# Substitutions in an antibody Fv against a Digenea ACT domain-containing protein

Target, an ACT domain-containing protein from Digenea (possibly a single domain): MRRVVIQCRKDEDIPILMEIINSFNALLIRPDTPERFDMIHVEISEESETTLTDFRTELEDRIPDIAVKIF

Starting Fv: VH: QVQLVQSGAEVKKPGASVKVSCKASGYTFTVYNMNWMRQAPGQGLEWMGWIFGTRGRTTYADKFQGRVTFTLDTSISTAYMELSRLRSDDTAVYYCARVALYNWILVVAYWGQGTLVTVSS VL: DVVMTQSPLSLPVTLGQPASISCRSSQSVVYNLGKTVLHWYLQKPGQSPQLLIYLVSNRASGVPDRFSGSGSGTDFTLKISRVEAEDVGVYYCMQYLNGRGTFGQGTKLEIK

The two are predicted to dock like this:
């Protein structure tokens, strides 16, 4: 599992972010409440060598001002 | 207010294809995935899959893989479900349904009125 | 595939009496952070399904407080404290874990 930290700058993009997270079977680590937070933490399994690259690319393609950091 | 309006009833012969439309309004069309379900007469609901985004990322239930295709036309906020090689047991009401975000979980929440597809010889 | 099993499949109830519907999943439907991806829908005669309860126990907008949901793990229950005529229809549980949905068979509630 790899930790990915995501900053989503517009509330209107949160549903898009969650759809992408869901489609990659990533696990939401934060937030655990319905309230918006500045930083969103997920964990993702590297099912293939390109999984993390594909995840970042989908986020950046769909949400132009997103910030993504992979640990 | 979210509205999903589906195309009218269809009668098809076995072996044909059917394409059902679902026109969305009241929200930004590409933000939420669109699910498709069906319900045969007197039977329960069956989940068929969903389509998401302008690129049309899809997930299909295993039962329909290879026979169903979901597409989008974002210029008219419309989702489509096409089912091929129809059989009489594909006779059902087909529903589109949009998810909503509750407590960071996507939940199927808004349903179209349904489209009856009848497959008979 | 996660199989959802409802009981009973037919539920005749006297007006004003309580009703209880069981739903069991073949495997856990718990997502991370304790979020259980289990929902209930009501399909009234001649209508599309409508969301009734989401995430086990949360009532959707406009749903009366006589409806309640509970459960954990693989066992879930929908309760109606006092059945009214407008509650007639078919109730479905649905799991939607990992964006792949399955419905229970449905429970037809009728006034006897």
């Amino acid at each position: 599992m790899r930790r990915v930290v995501i900053q989503c700058r517009k509330d209107e993009d949160i549903p898009i972010l969650m759809e992408i997270i869901n489609s990659f079977n990533a696990l939401l680590i934060r937030p655990d409440t319905p309230e918006r937070f500045d930083m969103i933490h997920v964990e993702i399994s590297e099912e293939s060598e390109t999984t993390l690259t594909d995840f970042r690319t989908e986020l950046e393609d769909r949400i132009p001002d997103i910030a993504v950091k992979i640990f | 207010q979210v509205q999903l309006v589906q195309s009218g009833a269809e009668v098809k012969k076995p072996g044909a294809s059917v394409k059902v439309s679902c026109k969305a309004s009241g929200y930004t069309f590409t933000v939420y995935n669109m699910n498709w379900m069906r319900q045969a007469p007197g039977q329960g609901l069956e989940w068929m899959g969903w389509i998401f985004g302008t690129r049309g990322r899809t997930t299909y239930a295993d039962k329909f893989q290879g026979r169903v295709t979901f597409t989008l036309d974002t210029s008219i906020s419309t989702a489509y479900m096409e089912l091929s090689r129809l059989r009489s047991d594909d006779t059902a009401v087909y529903y589109c349904a949009r998810v909503a975000l509750y407590n960071w979980i996507l939940v199927v929440a808004y349903w179209g009125q349904g489209t009856l597809v009848t497959v008979s010889s | 595939d996660v199989v959802m099993t409802q009981s009973p499949l037919s539920l005749p109830v006297t007006l004003g009496q309580p009703a209880s519907i069981s739903c069991r999943s073949s495997q856990s439907v718990v997502y991370n952070l304790g979020k259980t991806v289990l929902h209930w829908y009501l399909q009234k005669p001649g209508q599309s399904p409508q969301l009734l309860i989401y995430l086990v126990s949360n009532r959707a907008s406009g749903v009366p407080d006589r409806f309640s949901g509970s459960g954990s793990g693989t066992d879930f229950t929908l309760k109606i404290s006092r059945v009214e005529a407008e509650d007639v229809g078919v109730y479905y549980c649905m799991q939607y874990l990992n964006g792949r949905g399955t419905f229970g068979q449905g429970t037809k509630l009728e006034i006897k």

Binder residues are marked HC (heavy chain) or LC (light chain) and numbered sequentially along each chain, not by an antibody scheme. In the starting complex, the HC loops cover a target helix running from I14 to F24 and reach target R62, while CDR-L1 lies against the target strand containing L27 and L28. All structures and outcomes here are computational predictions, and binding has not been measured.

Variant 1. LC G99→Y replaces a CDR-L3 glycine that only grazes target N22. The substitution is predicted to diminish binding, and the starting design remains the parent. The complex cannot be modelled reliably, so no contacts are available to explain the result.

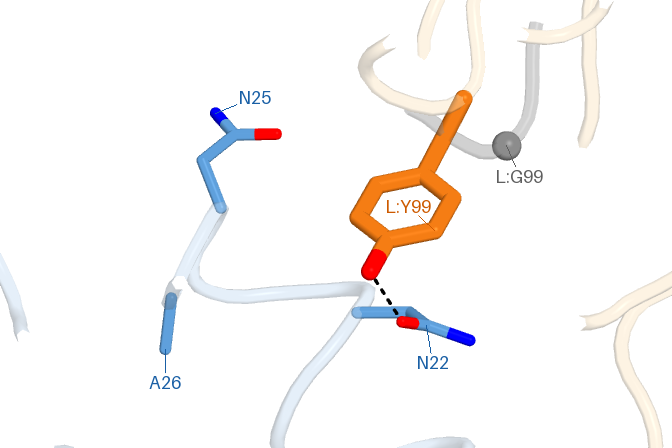
LC G99→Y near target N22, N25 and A26, with the old side chain in gray, the new one in orange and target residues in blue. These views use one predicted model apiece and draw its polar contacts as dashes; the text follows the consensus of the predictions, so the two can differ.

Variant 2. HC N33→R alters a CDR-H1 residue that lies against target E19 and hydrogen-bonds to it through both backbone and side chain. The result is a predicted loss. Arginine might seem a natural partner for glutamate, but the variant's placement is too uncertain to show why it falls short.

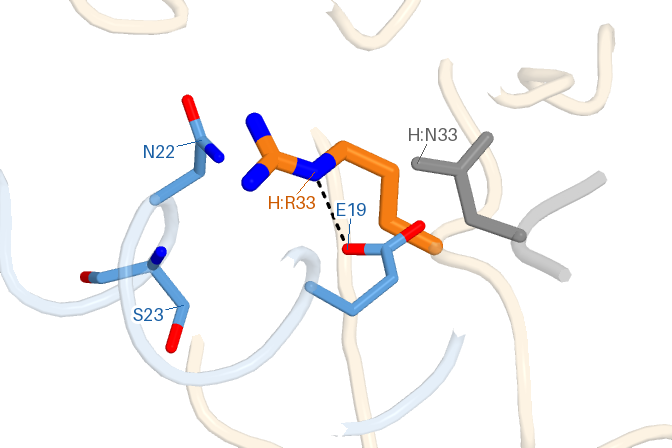
HC N33→R with target E19, N22 and S23.

Variant 3. HC V99→N changes a CDR-H3 valine in marginal contact with target E19. This variant is predicted to bind more tightly and becomes the parent. The asparagine hydrogen-bonds to E19, and HC W104 gains contact with target F37. An amide donor probably suits the nearby carboxylate better than a nonpolar side chain does.

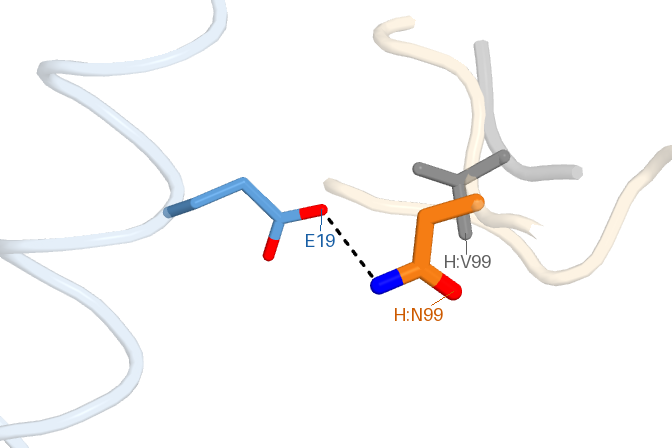
HC V99→N with target E19.

Variant 4. HC N33→E puts an acid in place of the CDR-H1 asparagine bonded to target E19. It comes out behind the parent in the prediction. The glutamate keeps the backbone bond and adds a hydrogen bond to target N22, but brings its negative charge close to E19. Repulsion is the likely cause, and the loss of a salt bridge between HC R55 and target E58 may contribute.

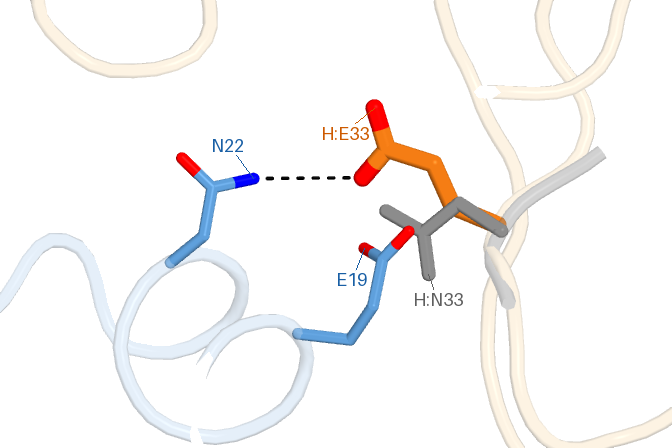
HC N33→E beside target E19 and N22.

Variant 5. LC N32→L exchanges a CDR-L1 amide that hydrogen-bonds to the backbone of target L28. The change is predicted to be damaging. Leucine rests against target L27, L28 and I29 but cannot form that bond, and neighbouring LC Y31 loses both its hydrogen bond and its packing with L28. The new nonpolar contact apparently does not repay the lost anchoring to the strand.

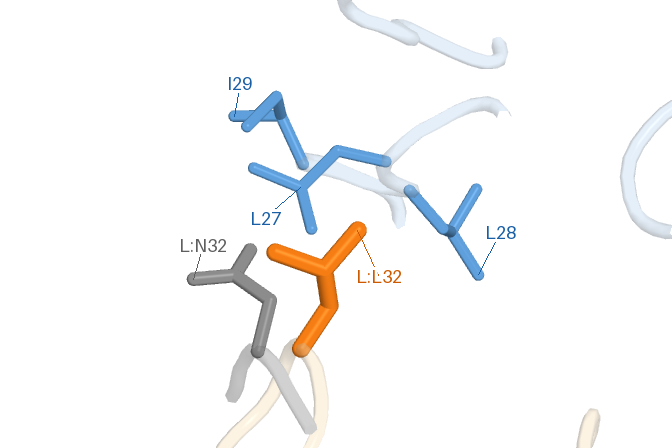
LC N32→L with target L27, L28 and I29.

Variant 6. HC T30→W enlarges a CDR-H1 residue whose backbone and hydroxyl both hydrogen-bond to target R62. The variant is predicted to bind more weakly. Tryptophan finds no lasting contact with the target, so the substitution seems to give up those bonds for nothing in return.

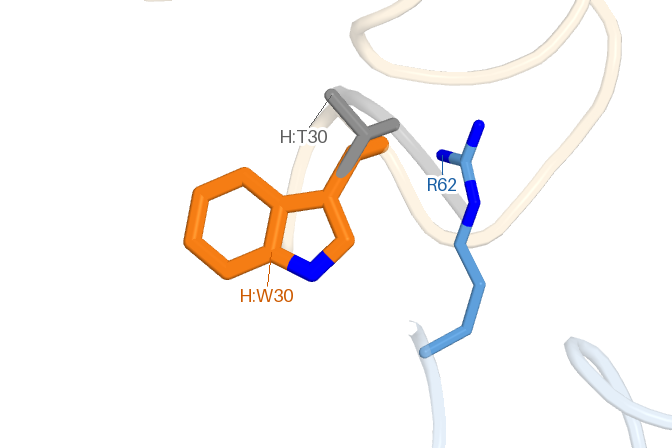
HC T30→W with target R62.

Variant 7. LC G99→L adds a side chain where the parent's backbone hydrogen-bonds to target N22. It is predicted to be tolerated, without a gain, and the parent is retained. Leucine contacts target N22 and S23 in place of that bond. Elsewhere, HC R57 gains a hydrogen bond to target S23 and HC T30 loses one to target R62, among other changes that may roughly cancel.

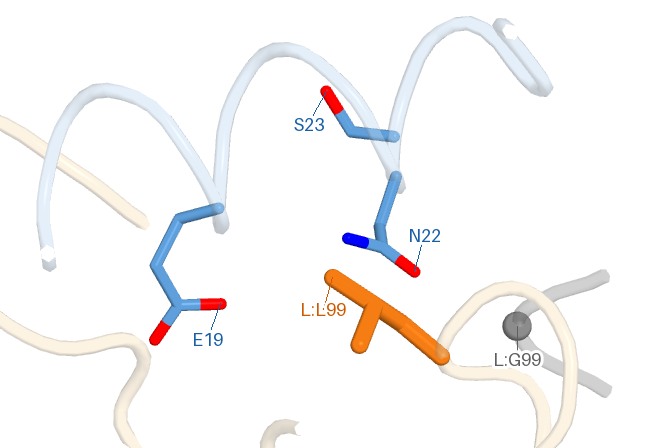
LC G99→L near target E19, N22 and S23.

Variant 8. HC V31→L lengthens a CDR-H1 side chain seated against target P15 and I16. A predicted loss follows. Leucine keeps only the I16 contact, and HC W104 loses touch with target T33 and F37. The compact valine probably fits this part of the helix better.

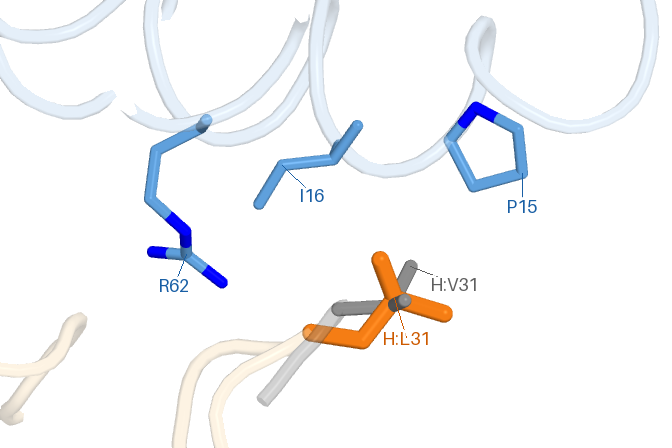
HC V31→L with target P15, I16 and R62.

Variant 9. HC Y32→G and HC L101→I are made together. The CDR-H1 tyrosine touches target P15 and E19, and the CDR-H3 leucine touches target I14, P15 and M18. The pair gives a large predicted gain, and both substitutions pass into the new parent. The binder shifts on the target, with the glycine making no stable contact and the isoleucine meeting M18 and E19. HC T30 releases target R62 and HC V31 leaves target P15, while HC T54 gains hydrogen bonds to target E58 and HC F52 reaches target F24. Removing the ring may permit this new seating, although this variant alone cannot separate the two substitutions.

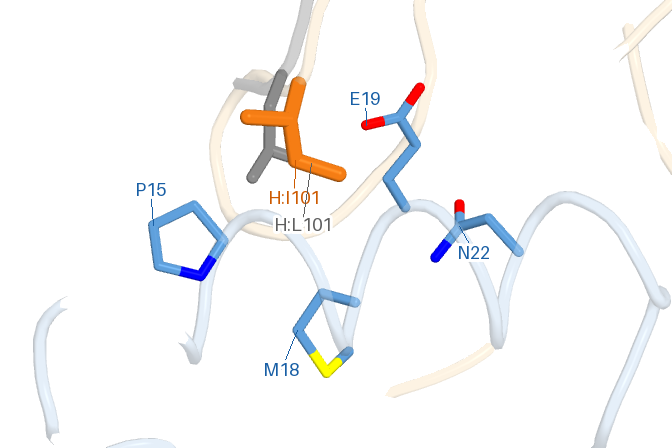
HC L101→I with target P15, M18, E19 and N22, the old binder superimposed on the new pose.

Variant 10. HC W104→T is combined with LC G99→Q. The CDR-H3 tryptophan covers target I14, P15 and M18 and makes a backbone hydrogen bond to target N22, while the glycine backbone bonds to target N25. Together the substitutions are predicted to diminish binding. Threonine keeps the backbone bond but packs against M18 alone, and glutamine bonds to the N22 backbone instead of N25. Reduced hydrophobic coverage is a plausible cause, but either change could be responsible.

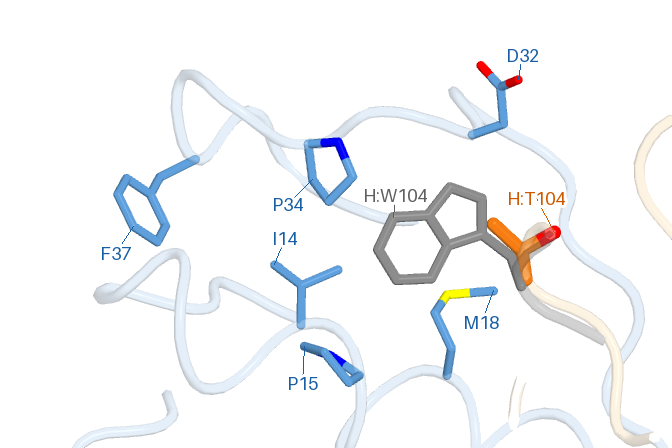
HC W104→T with target I14, P15, M18, D32, P34 and F37.

Variant 11. HC I101→L restores leucine where isoleucine contacts target M18 and E19. The variant comes out ahead in the prediction and is carried forward. Leucine lies against target P15 and M18, and HC T54 adds packing with target E58, although HC N33 loses its side-chain bond to E19. Leucine's branching probably suits the nonpolar patch better. Because this design differs from variant 3 only by HC Y32→G, that substitution accounts for the predicted advance between them.

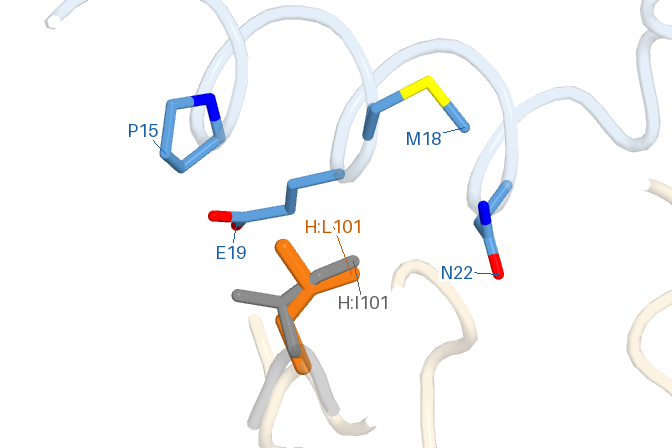
HC I101→L with target P15, M18, E19 and N22.

Variant 12. LC N32→W replaces an asparagine that now bonds to the backbone of target A26 and L28 and touches L27 and L28. Predicted binding is essentially unchanged, so the parent stays. Tryptophan gives up the hydrogen bonds but spans target M18, L27 and L28. Its broader surface may compensate where leucine did not, though the two were tested in different parents.

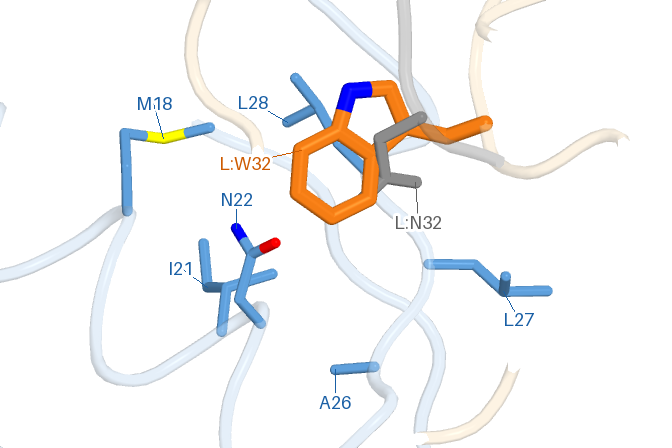
LC N32→W among target M18, I21, N22, A26, L27 and L28.

Variant 13. LC L33→F enlarges a CDR-L1 residue lying against target L28, D32, T33 and P34. It comes out level with the parent in the prediction and is not kept. Phenylalanine retains these contacts and adds target P31 and F37. The contacts do not explain the lack of benefit, though leucine may already cover the useful surface.

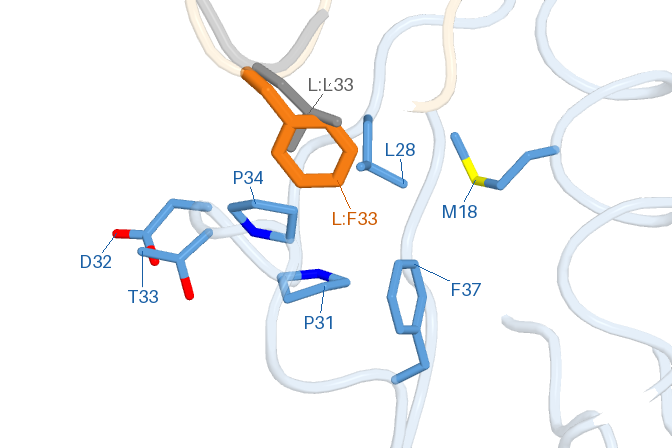
LC L33→F with target M18, L28, P31, D32, T33, P34 and F37.

Variant 14. HC R55→L removes a CDR-H2 charge that only brushes target T57 and E58. The substitution is predicted to be neutral, and the parent keeps arginine. Leucine touches target D54 instead, and the position probably contributes little in this pose.

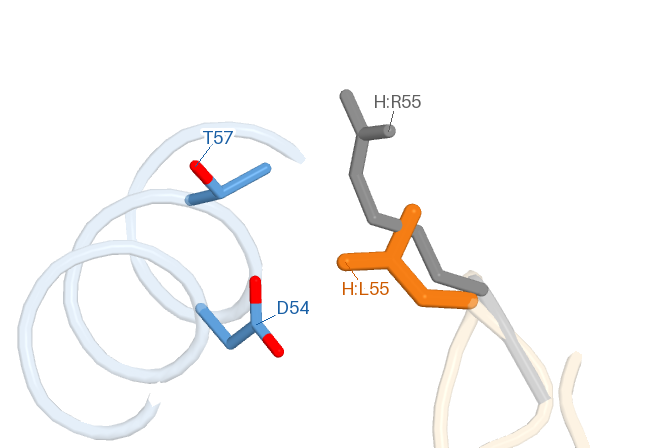
HC R55→L near target D54 and T57.

Variant 15. LC G99→E introduces an acid at the glycine whose backbone bonds to target N25. The variant is predicted to bind more weakly than the parent. Glutamate contacts target S23, F24 and N25 but approaches target E47, and the backbone bonds from LC positions 98 and 99 to N25 disappear. Repulsion and lost bonding are likelier causes than size alone, since leucine was tolerated in an earlier parent.

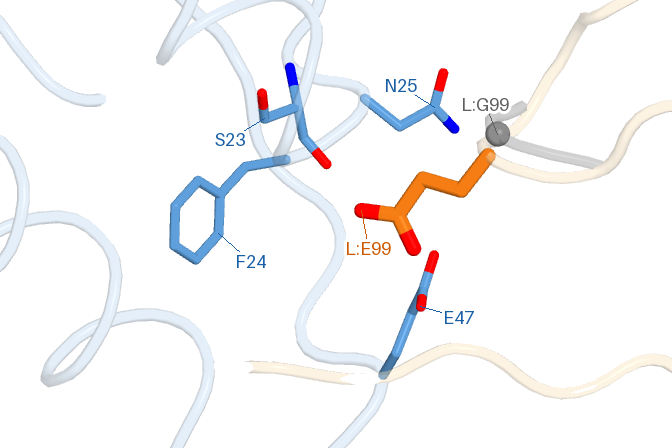
LC G99→E with target S23, F24, N25 and E47.

The best design is variant 11, which carries HC Y32→G and HC V99→N. It is predicted to bind far more tightly than the starting Fv, and its interface is modelled with confidence.

Final Fv: VH: QVQLVQSGAEVKKPGASVKVSCKASGYTFTVGNMNWMRQAPGQGLEWMGWIFGTRGRTTYADKFQGRVTFTLDTSISTAYMELSRLRSDDTAVYYCARNALYNWILVVAYWGQGTLVTVSS VL: DVVMTQSPLSLPVTLGQPASISCRSSQSVVYNLGKTVLHWYLQKPGQSPQLLIYLVSNRASGVPDRFSGSGSGTDFTLKISRVEAEDVGVYYCMQYLNGRGTFGQGTKLEIK

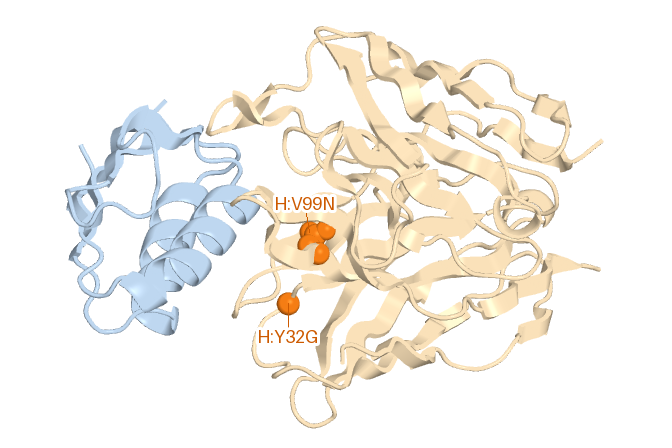
The final complex, with the target in pale blue, the binder in pale orange and side chains that differ from the start as orange spheres.

The predictions favor a binder that covers target I14, P15 and M18 with hydrophobic side chains: leucine rather than isoleucine at HC 101, and probably tryptophan at HC 104. HC W50 and F52 add aromatic packing around target S23 and F24. Glycine is favored over tyrosine at HC 32, apparently allowing a pose in which the hydroxyl and backbone of HC T54 bond to target E58. In that pose, HC R57 forms a salt bridge with target D54. Asparagine is favored over valine at HC 99, although its bond to target E19 is not among the final contacts.

Along the target strand, LC Y31 and N32 supply hydrogen bonds to the backbone. Tryptophan is tolerated at LC 32, and either leucine or phenylalanine serves at LC 33. The backbones of CDR-H3 and CDR-L3 hold target N22 and N25, respectively, and no tested residue improves on glycine at LC 99. The predictions disfavor acids beside target E19 or E47 and, in the earlier pose, arginine at HC 33, tryptophan at HC 30, leucine at HC 31 or LC 32, and tyrosine at LC 99. Overall, they reward fit and matched polarity more than added bulk.